# Fitting a nanobody to a helical site on formate dehydrogenase subunit delta

The site considered here, on formate dehydrogenase subunit delta from Halomonadaceae, poses a problem of mixed chemistry. Its helices and an adjoining loop present methionines, aliphatic side chains and aromatic rings among histidines, amides and arginines. A binder has to cover the nonpolar surface while leaving the polar groups either in water or with suitable partners.

The target sequence, which may represent one domain of the protein, is: MALQQDEHLVRMVNQIAANLGGGRDEVQAVESIRNHVEKFWARSMKQRLIASLAKDDNELAPLARLATQQLAERQAQKER

The starting nanobody is: EVQLVESGGGLVQAGGSLRLSCVASGIIVRNNALAWYRQPPGNERDWVATIFPEMTMYADSVKGRFTVSRDNAKNTLYLQMNSLEPEDTATYYCWDYINPIWGQGTLVTVSS

Predicted structure:
Amino acid sequence: MALQQDEHLVRMVNQIAANLGGGRDEVQAVESIRNHVEKFWARSMKQRLIASLAKDDNELAPLARLATQQLAERQAQKER
Amino acid sequence: EVQLVESGGGLVQAGGSLRLSCVASGIIVRNNALAWYRQPPGNERDWVATIFPEMTMYADSVKGRFTVSRDNAKNTLYLQMNSLEPEDTATYYCWDYINPIWGQGTLVTVSS
Repeated sequence: MALQQDEHLVRMVNQIAANLGGGRDEVQAVESIRNHVEKFWARSMKQRLIASLAKDDNELAPLARLATQQLAERQAQKER
Repeated sequence: EVQLVESGGGLVQAGGSLRLSCVASGIIVRNNALAWYRQPPGNERDWVATIFPEMTMYADSVKGRFTVSRDNAKNTLYLQMNSLEPEDTATYYCWDYINPIWGQGTLVTVSS
């Protein structure tokens, strides 16, 4: 199901956020998570993660959500 | 400490097949999201595939030709490469999304 694929991506970015967010300033943590996803995730995975922001029941953790929102904004700027 | 050790690369003719192995320590292959990447000579690293516990995603350029699998008993990830083409020539890396450390990779050269 399409939900299974998106669910795995959300869980993975939440795990990344847990690893990168501890003991850091929130701005630095969000940027580190966003940079990790931009640098290491395939375009199709980034696009699906960004699309999850529109889902009412997304399970994005707070820092991962902020990082994904930054990613979405940067992607939108590049496409214009 | 996480270590990923790639092996199985070599020289193969176009149209041939090769299976790469990635032996992991410090993580459990069954439970983690892992990837195969490749770096063609003189070029940037390209994504090949990602395996999750219950599904796999592939780059369009390898769909139908490459298959990722794992052997949980050996804590090993595999990349089966069929119908190889010269543009598949690259150093291949396995990679962990949670602990993003690159190993030495294994070189695949596809001739002709």

Every structure and every statement about binding below comes from computational prediction, not from measurement. Residues are numbered sequentially along each chain, without an antibody numbering scheme.

In the starting model, all three complementarity-determining regions (CDRs) meet the target. Ala33 of CDR1 touches target Met12, CDR2 covers target Gln5, His8, Leu9, Met12 and Met45, and CDR3 reaches target Met12, Gln15, His36, Phe40, Trp41 and Met45. The binder's framework also takes part: Trp47 rests on target Ala42 and Met45, Trp102 lies against target Phe40, and Tyr37 hydrogen-bonds to the Phe40 backbone. Each variant is made from the best design so far and compared with it.

## The surface around target Met12, His36 and Met45

The CDR3 mutation p.Pro100Tyr is predicted to be strongly deleterious. Binder Pro100 rests against target His36, whereas the tyrosine variant cannot be placed on the target with confidence. Proline is compact and restricts the backbone, so either the added bulk or a looser loop could be responsible.

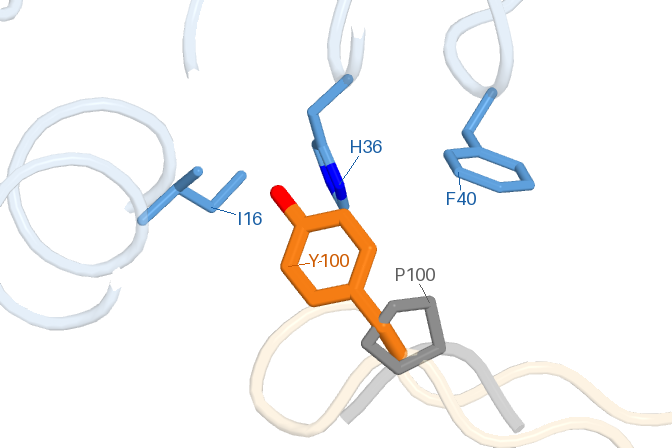
The p.Pro100Tyr variant is laid onto the earlier design's pose, with the old side chain in gray, the new one in orange, and target Ile16, His36 and Phe40 in blue. Throughout, dashed lines are the polar contacts of just the one model drawn; the discussion ignores those that don't recur across predictions.

With p.Tyr97Phe, also in CDR3, the nanobody is predicted to bind worse. Binder Tyr97 lies against target Met12, Trp41 and Met45, and its backbone hydrogen-bonds to His36. The mutation removes only the hydroxyl, yet leaves no reliable pose. The hydroxyl has no identified partner on the target, so the contacts do not explain the loss.

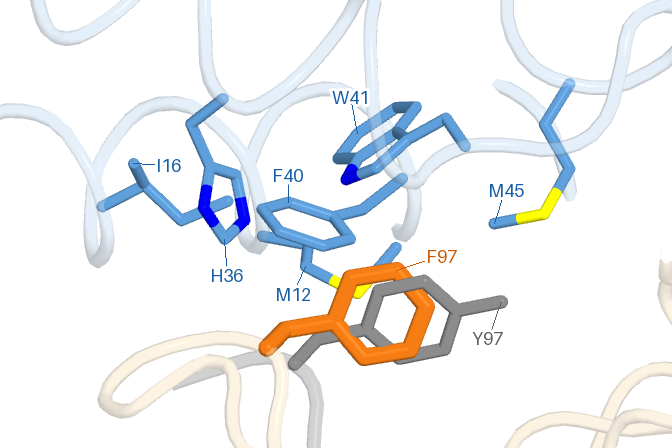
The p.Tyr97Phe mutation is shown with target Met12, Ile16, His36, Phe40, Trp41 and Met45.

The CDR2 variant p.Met57Phe is a poorer predicted binder. Binder Met57 touches target Met45, and with phenylalanine the arrangement of the complex becomes uncertain. A flexible thioether chain may adapt to this surface more easily than a rigid ring.

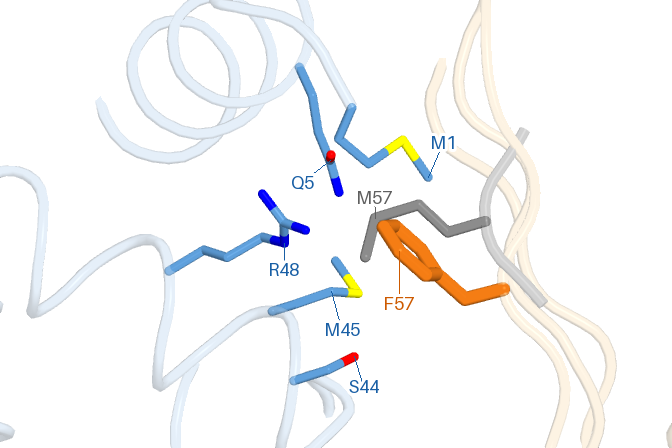
The p.Met57Phe mutation is shown near target Gln5, Ser44, Met45 and Arg48.

Introducing p.Tyr97Lys gives a much poorer predicted binder, with no dependable pose. Lysine replaces the ring that covers target Met12, Trp41 and Met45 with a narrow, charged chain, which would probably be costly to strip of water in such nonpolar surroundings.

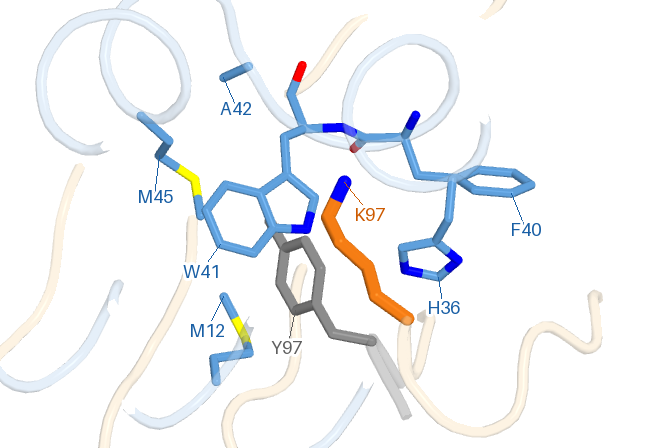
The p.Tyr97Lys variant is overlaid on the earlier pose beside target Met12, His36, Trp41 and Met45.

At the neighbouring CDR3 position, p.Ile98Thr is predicted to be deleterious. Binder Ile98 leans on target Gln15, while the variant has no well-defined placement. Threonine keeps the branched shape but is smaller and more polar, which suggests that nonpolar surface is useful here.

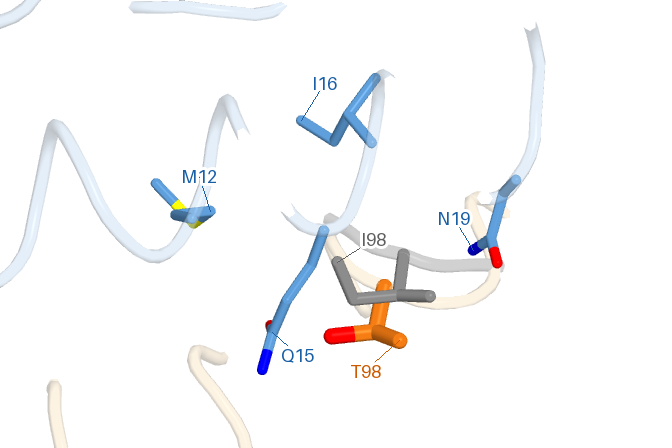
The p.Ile98Thr variant is overlaid on the earlier pose beside target Met12, Gln15, Ile16 and Asn19.

In CDR1, p.Asn32Ser is predicted to be neutral. Neither asparagine nor serine makes a persistent contact with the target, so exchanging these small polar residues plausibly matters little. The mutation is not retained.

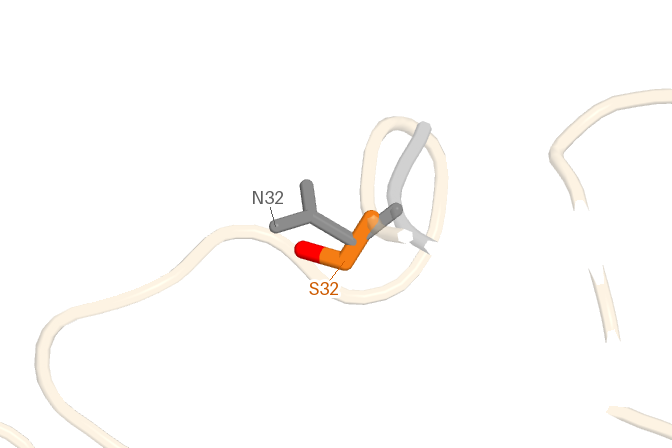
The p.Asn32Ser mutation is shown with no target residue near enough to be drawn.

The p.Tyr97Trp variant is predicted to bind far worse. Tyrosine fits against target Met12, Trp41 and Met45, but the larger indole yields no trustworthy model of the complex. Aromatic character alone appears insufficient, and the starting sequence remains the best design so far.

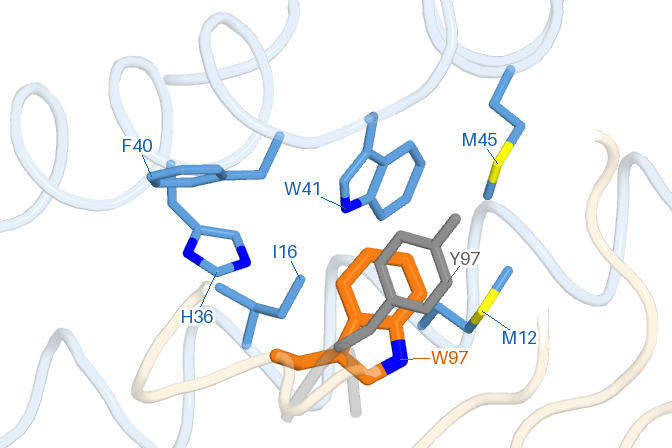
The p.Tyr97Trp mutation is shown among target Met12, Ile16, His36, Phe40, Trp41 and Met45.

## The CDR2 loop at target His8

The mutation p.Pro53Ala is predicted to be strongly beneficial. Proline and alanine both only graze target His8, and the contacts change at their neighbours instead. Binder Phe52 exchanges its contact with target Leu9 for one with Arg11, binder Met55 takes up Leu9, and binder Glu54 gains a hydrogen bond to His8. Removing the proline ring may let the loop settle more closely along the helix. This variant becomes the best design so far.

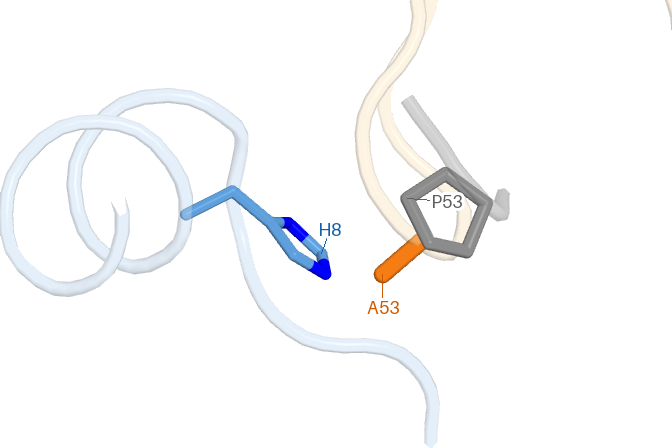
The p.Pro53Ala mutation is shown beside target His8.

On this background, p.Glu54Thr is predicted to be neutral. Threonine hydrogen-bonds to target His8 as glutamate does, suggesting that a negative charge is not required. Elsewhere, binder Ile98 loses a contact with target Asn19 that it makes in the best design so far. Glu54 is kept.

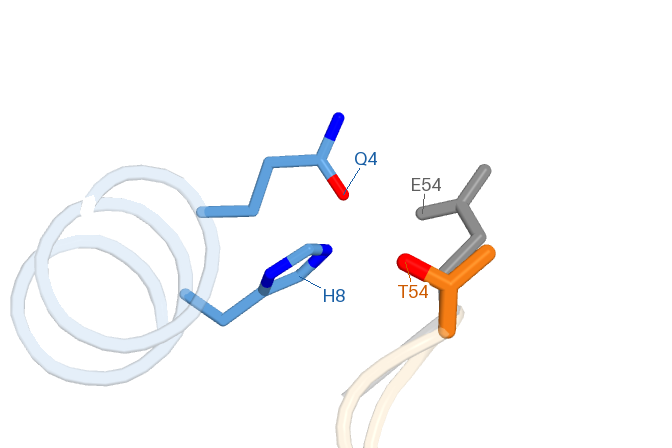
The p.Glu54Thr mutation is shown with target Gln4 and His8.

## CDR3 and CDR2 along the target stretch from Gln5 to Asn19

The p.Tyr97Leu variant is a far poorer predicted binder and cannot be positioned reliably. Leucine is hydrophobic, but it lacks the broad, flat face that tyrosine offers to target Met12, Trp41 and Met45. Methionine sulfur often interacts favorably with aromatic rings, which may contribute to the difference.

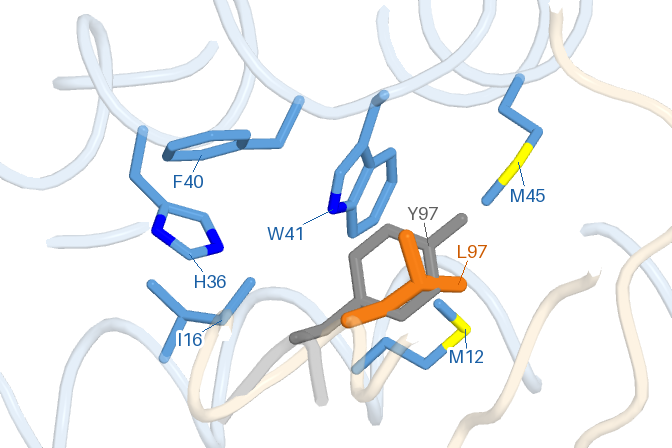
The p.Tyr97Leu mutation is shown among target Met12, Ile16, His36, Phe40, Trp41 and Met45.

With p.Ile98Phe, the nanobody is predicted to bind better. At this stage, binder Ile98 touches target Gln15, Ile16 and Asn19. Phenylalanine keeps Gln15 and Ile16, extends to Met12, and engages Asn19 through a backbone hydrogen bond. Together with the threonine result, this suggests that a large nonpolar side chain suits this face of the helix. Phe98 is carried forward with Ala53.

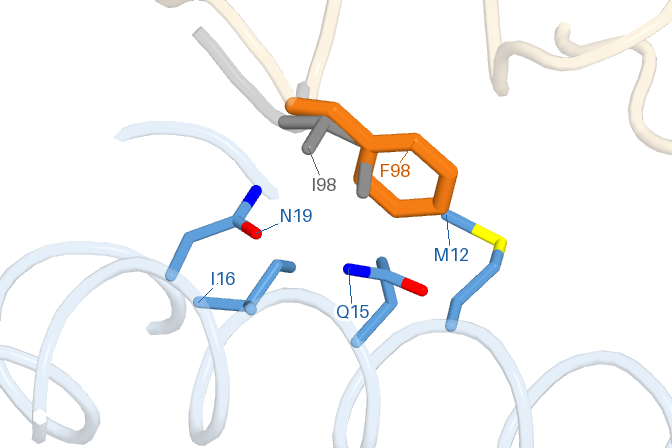
The p.Ile98Phe mutation is shown against target Met12, Gln15, Ile16 and Asn19.

Repeated in the presence of Ala53 and Phe98, p.Tyr97Trp is again predicted to be strongly deleterious. No credible pose replaces the one in which tyrosine meets target Met12, Trp41 and Met45. The changes elsewhere apparently do nothing to accommodate the larger ring.

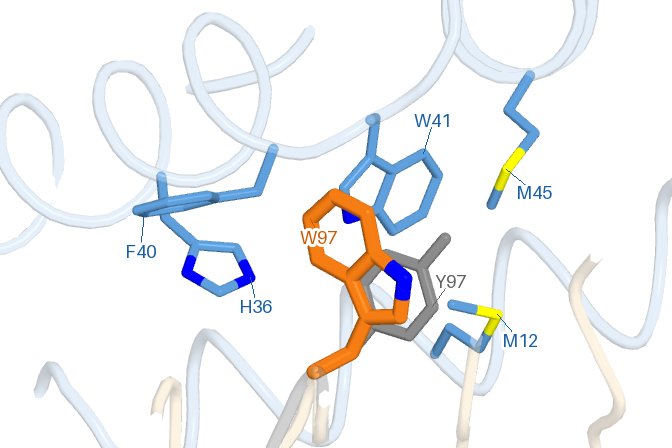
The p.Tyr97Trp variant is overlaid on the earlier pose beside target Met12, His36, Phe40, Trp41 and Met45.

In CDR2, p.Met55Ile produces a much poorer predicted binder. Binder Met55 spans target Gln5, His8 and Leu9, whereas isoleucine retains only Gln5 and His8. The shorter chain probably cannot reach the nonpolar Leu9, and its branching near the backbone may also disturb the loop. Methionine stays.

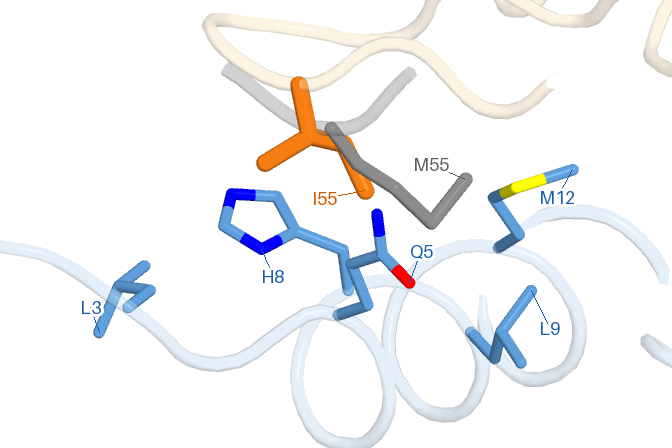
The p.Met55Ile mutation is shown with target Leu3, Gln5, His8, Leu9 and Met12.

## CDR3 at target Phe40 and Trp41

The p.Tyr97Val variant is predicted to bind much worse, and its position on the target is unresolved. Valine is presumably too short to bridge target Met12, Trp41 and Met45 as tyrosine does, and like leucine it has no ring to offer them.

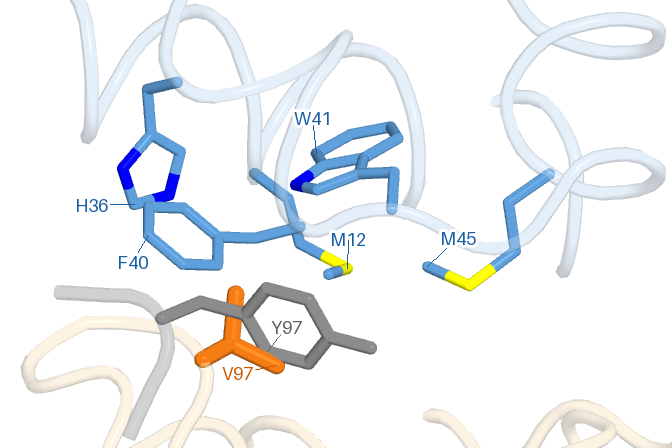
The p.Tyr97Val mutation is shown among target Met12, His36, Phe40, Trp41 and Met45.

At the base of CDR3, p.Trp95Phe is predicted to be beneficial. The smaller ring preserves the contact with target Phe40, and binder Tyr97 and Pro100 now reach that residue too. Reducing the bulk at position 95 may allow the loop to close around the target ring. Phe95 joins Ala53 and Phe98 in the best design so far.

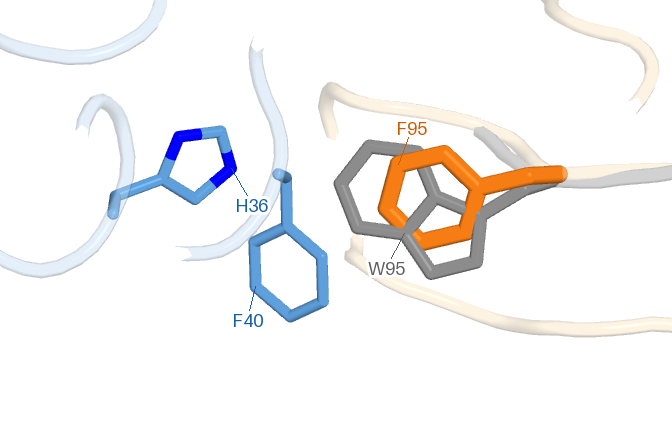
The p.Trp95Phe mutation is shown beside target His36 and Phe40.

In this setting, p.Tyr97Phe is predicted to be neutral. Both residues contact target Met12, His36, Phe40, Trp41 and Met45, and both make the backbone hydrogen bond to His36. The same mutation is predicted to be deleterious in the starting design, so the hydroxyl seems dispensable only in some backgrounds, perhaps where the surrounding interface fits better. Tyr97 is retained.

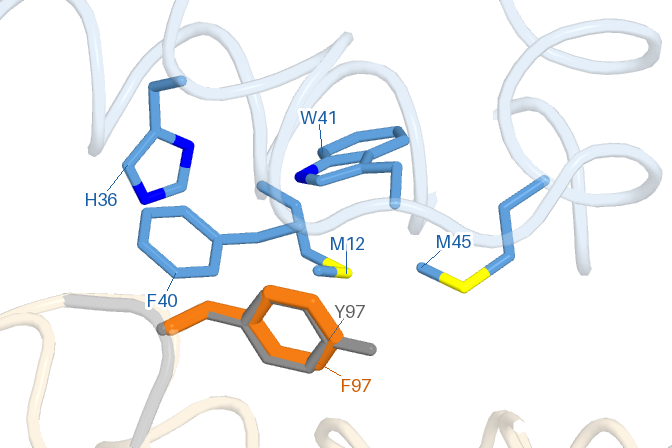
The p.Tyr97Phe mutation is shown with target Met12, His36, Phe40, Trp41 and Met45.

## CDR1 and CDR2 at target Arg11 and Met12

The CDR1 variant p.Ala33Asp is a far poorer predicted binder. Aspartate keeps alanine's contact with target Met12 and adds a salt bridge to Arg11, but CDR2 rearranges. Binder Phe52 shifts from target Arg11 to Leu9, binder Met55 shifts from target Leu9 to Gln4, and binder Met57 loses target Ser44. The ion pair probably fails to repay the altered packing and the cost of holding a charge against Met12. Ala33 is kept.

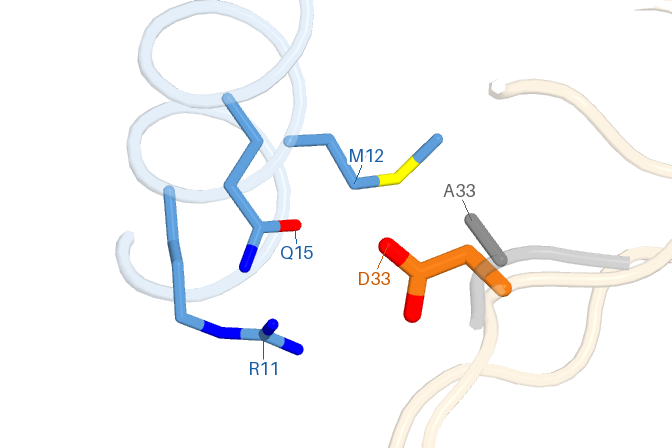
The p.Ala33Asp mutation is shown with target Arg11, Met12 and Gln15.

The CDR2 mutation p.Phe52Tyr is predicted to be neutral. Binder Phe52 lies against target His8, Arg11 and Met12, and tyrosine gives up His8 while holding the others. Either ring appears adequate over Arg11 and Met12, and the mutation is not adopted.

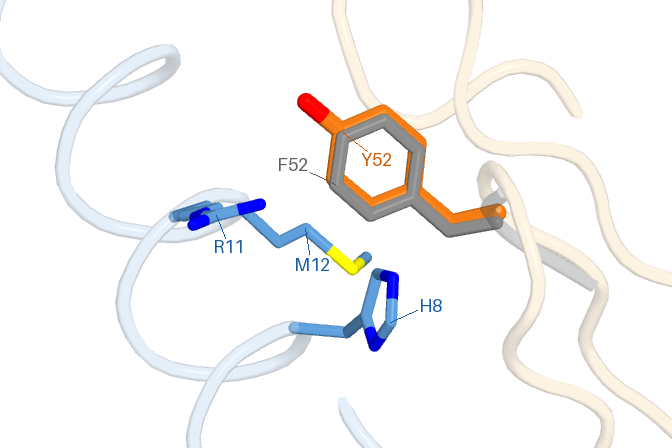
The p.Phe52Tyr mutation is shown with target His8, Arg11 and Met12.

## The interface as a whole

The best design overall combines p.Pro53Ala, p.Trp95Phe and p.Ile98Phe. It is predicted to bind far better than the starting nanobody, and its interface is modelled with confidence.

Its sequence is: EVQLVESGGGLVQAGGSLRLSCVASGIIVRNNALAWYRQPPGNERDWVATIFAEMTMYADSVKGRFTVSRDNAKNTLYLQMNSLEPEDTATYYCFDYFNPIWGQGTLVTVSS

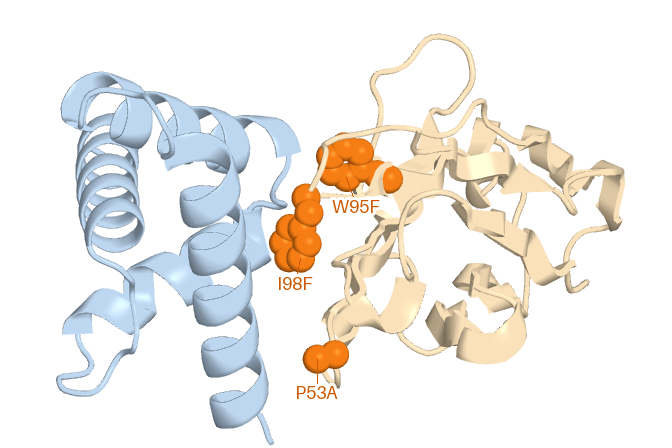
The whole final complex is shown with the target in pale blue, the binder in pale orange, and the side chains that differ from the start as orange spheres.

The predictions favor a binder that covers target Met12, Phe40, Trp41 and Met45 with closely fitted aromatic rings. Binder position 97 lies at the centre and calls for a six-membered ring, either tyrosine or, in the improved background, phenylalanine. Phenylalanine is preferred to tryptophan at position 95, against target Phe40, and to isoleucine at position 98, against target Met12, Gln15 and Ile16. Binder Tyr37, Trp47, Thr50 and Trp102 also contact this region, although no variant tests them.

Along the target helix bearing His8, the predictions favor phenylalanine or tyrosine at binder position 52, alanine over proline at 53, and flexible methionines at 55 and 57. Position 54 accepts glutamate or threonine, both of which hydrogen-bond to His8. The predictions disfavor lysine, aliphatic residues or tryptophan at 97, threonine at 98, isoleucine at 55, phenylalanine at 57 and tyrosine in place of Pro100. At position 33, they favor the small, uncharged alanine over aspartate, even though aspartate offers a salt bridge.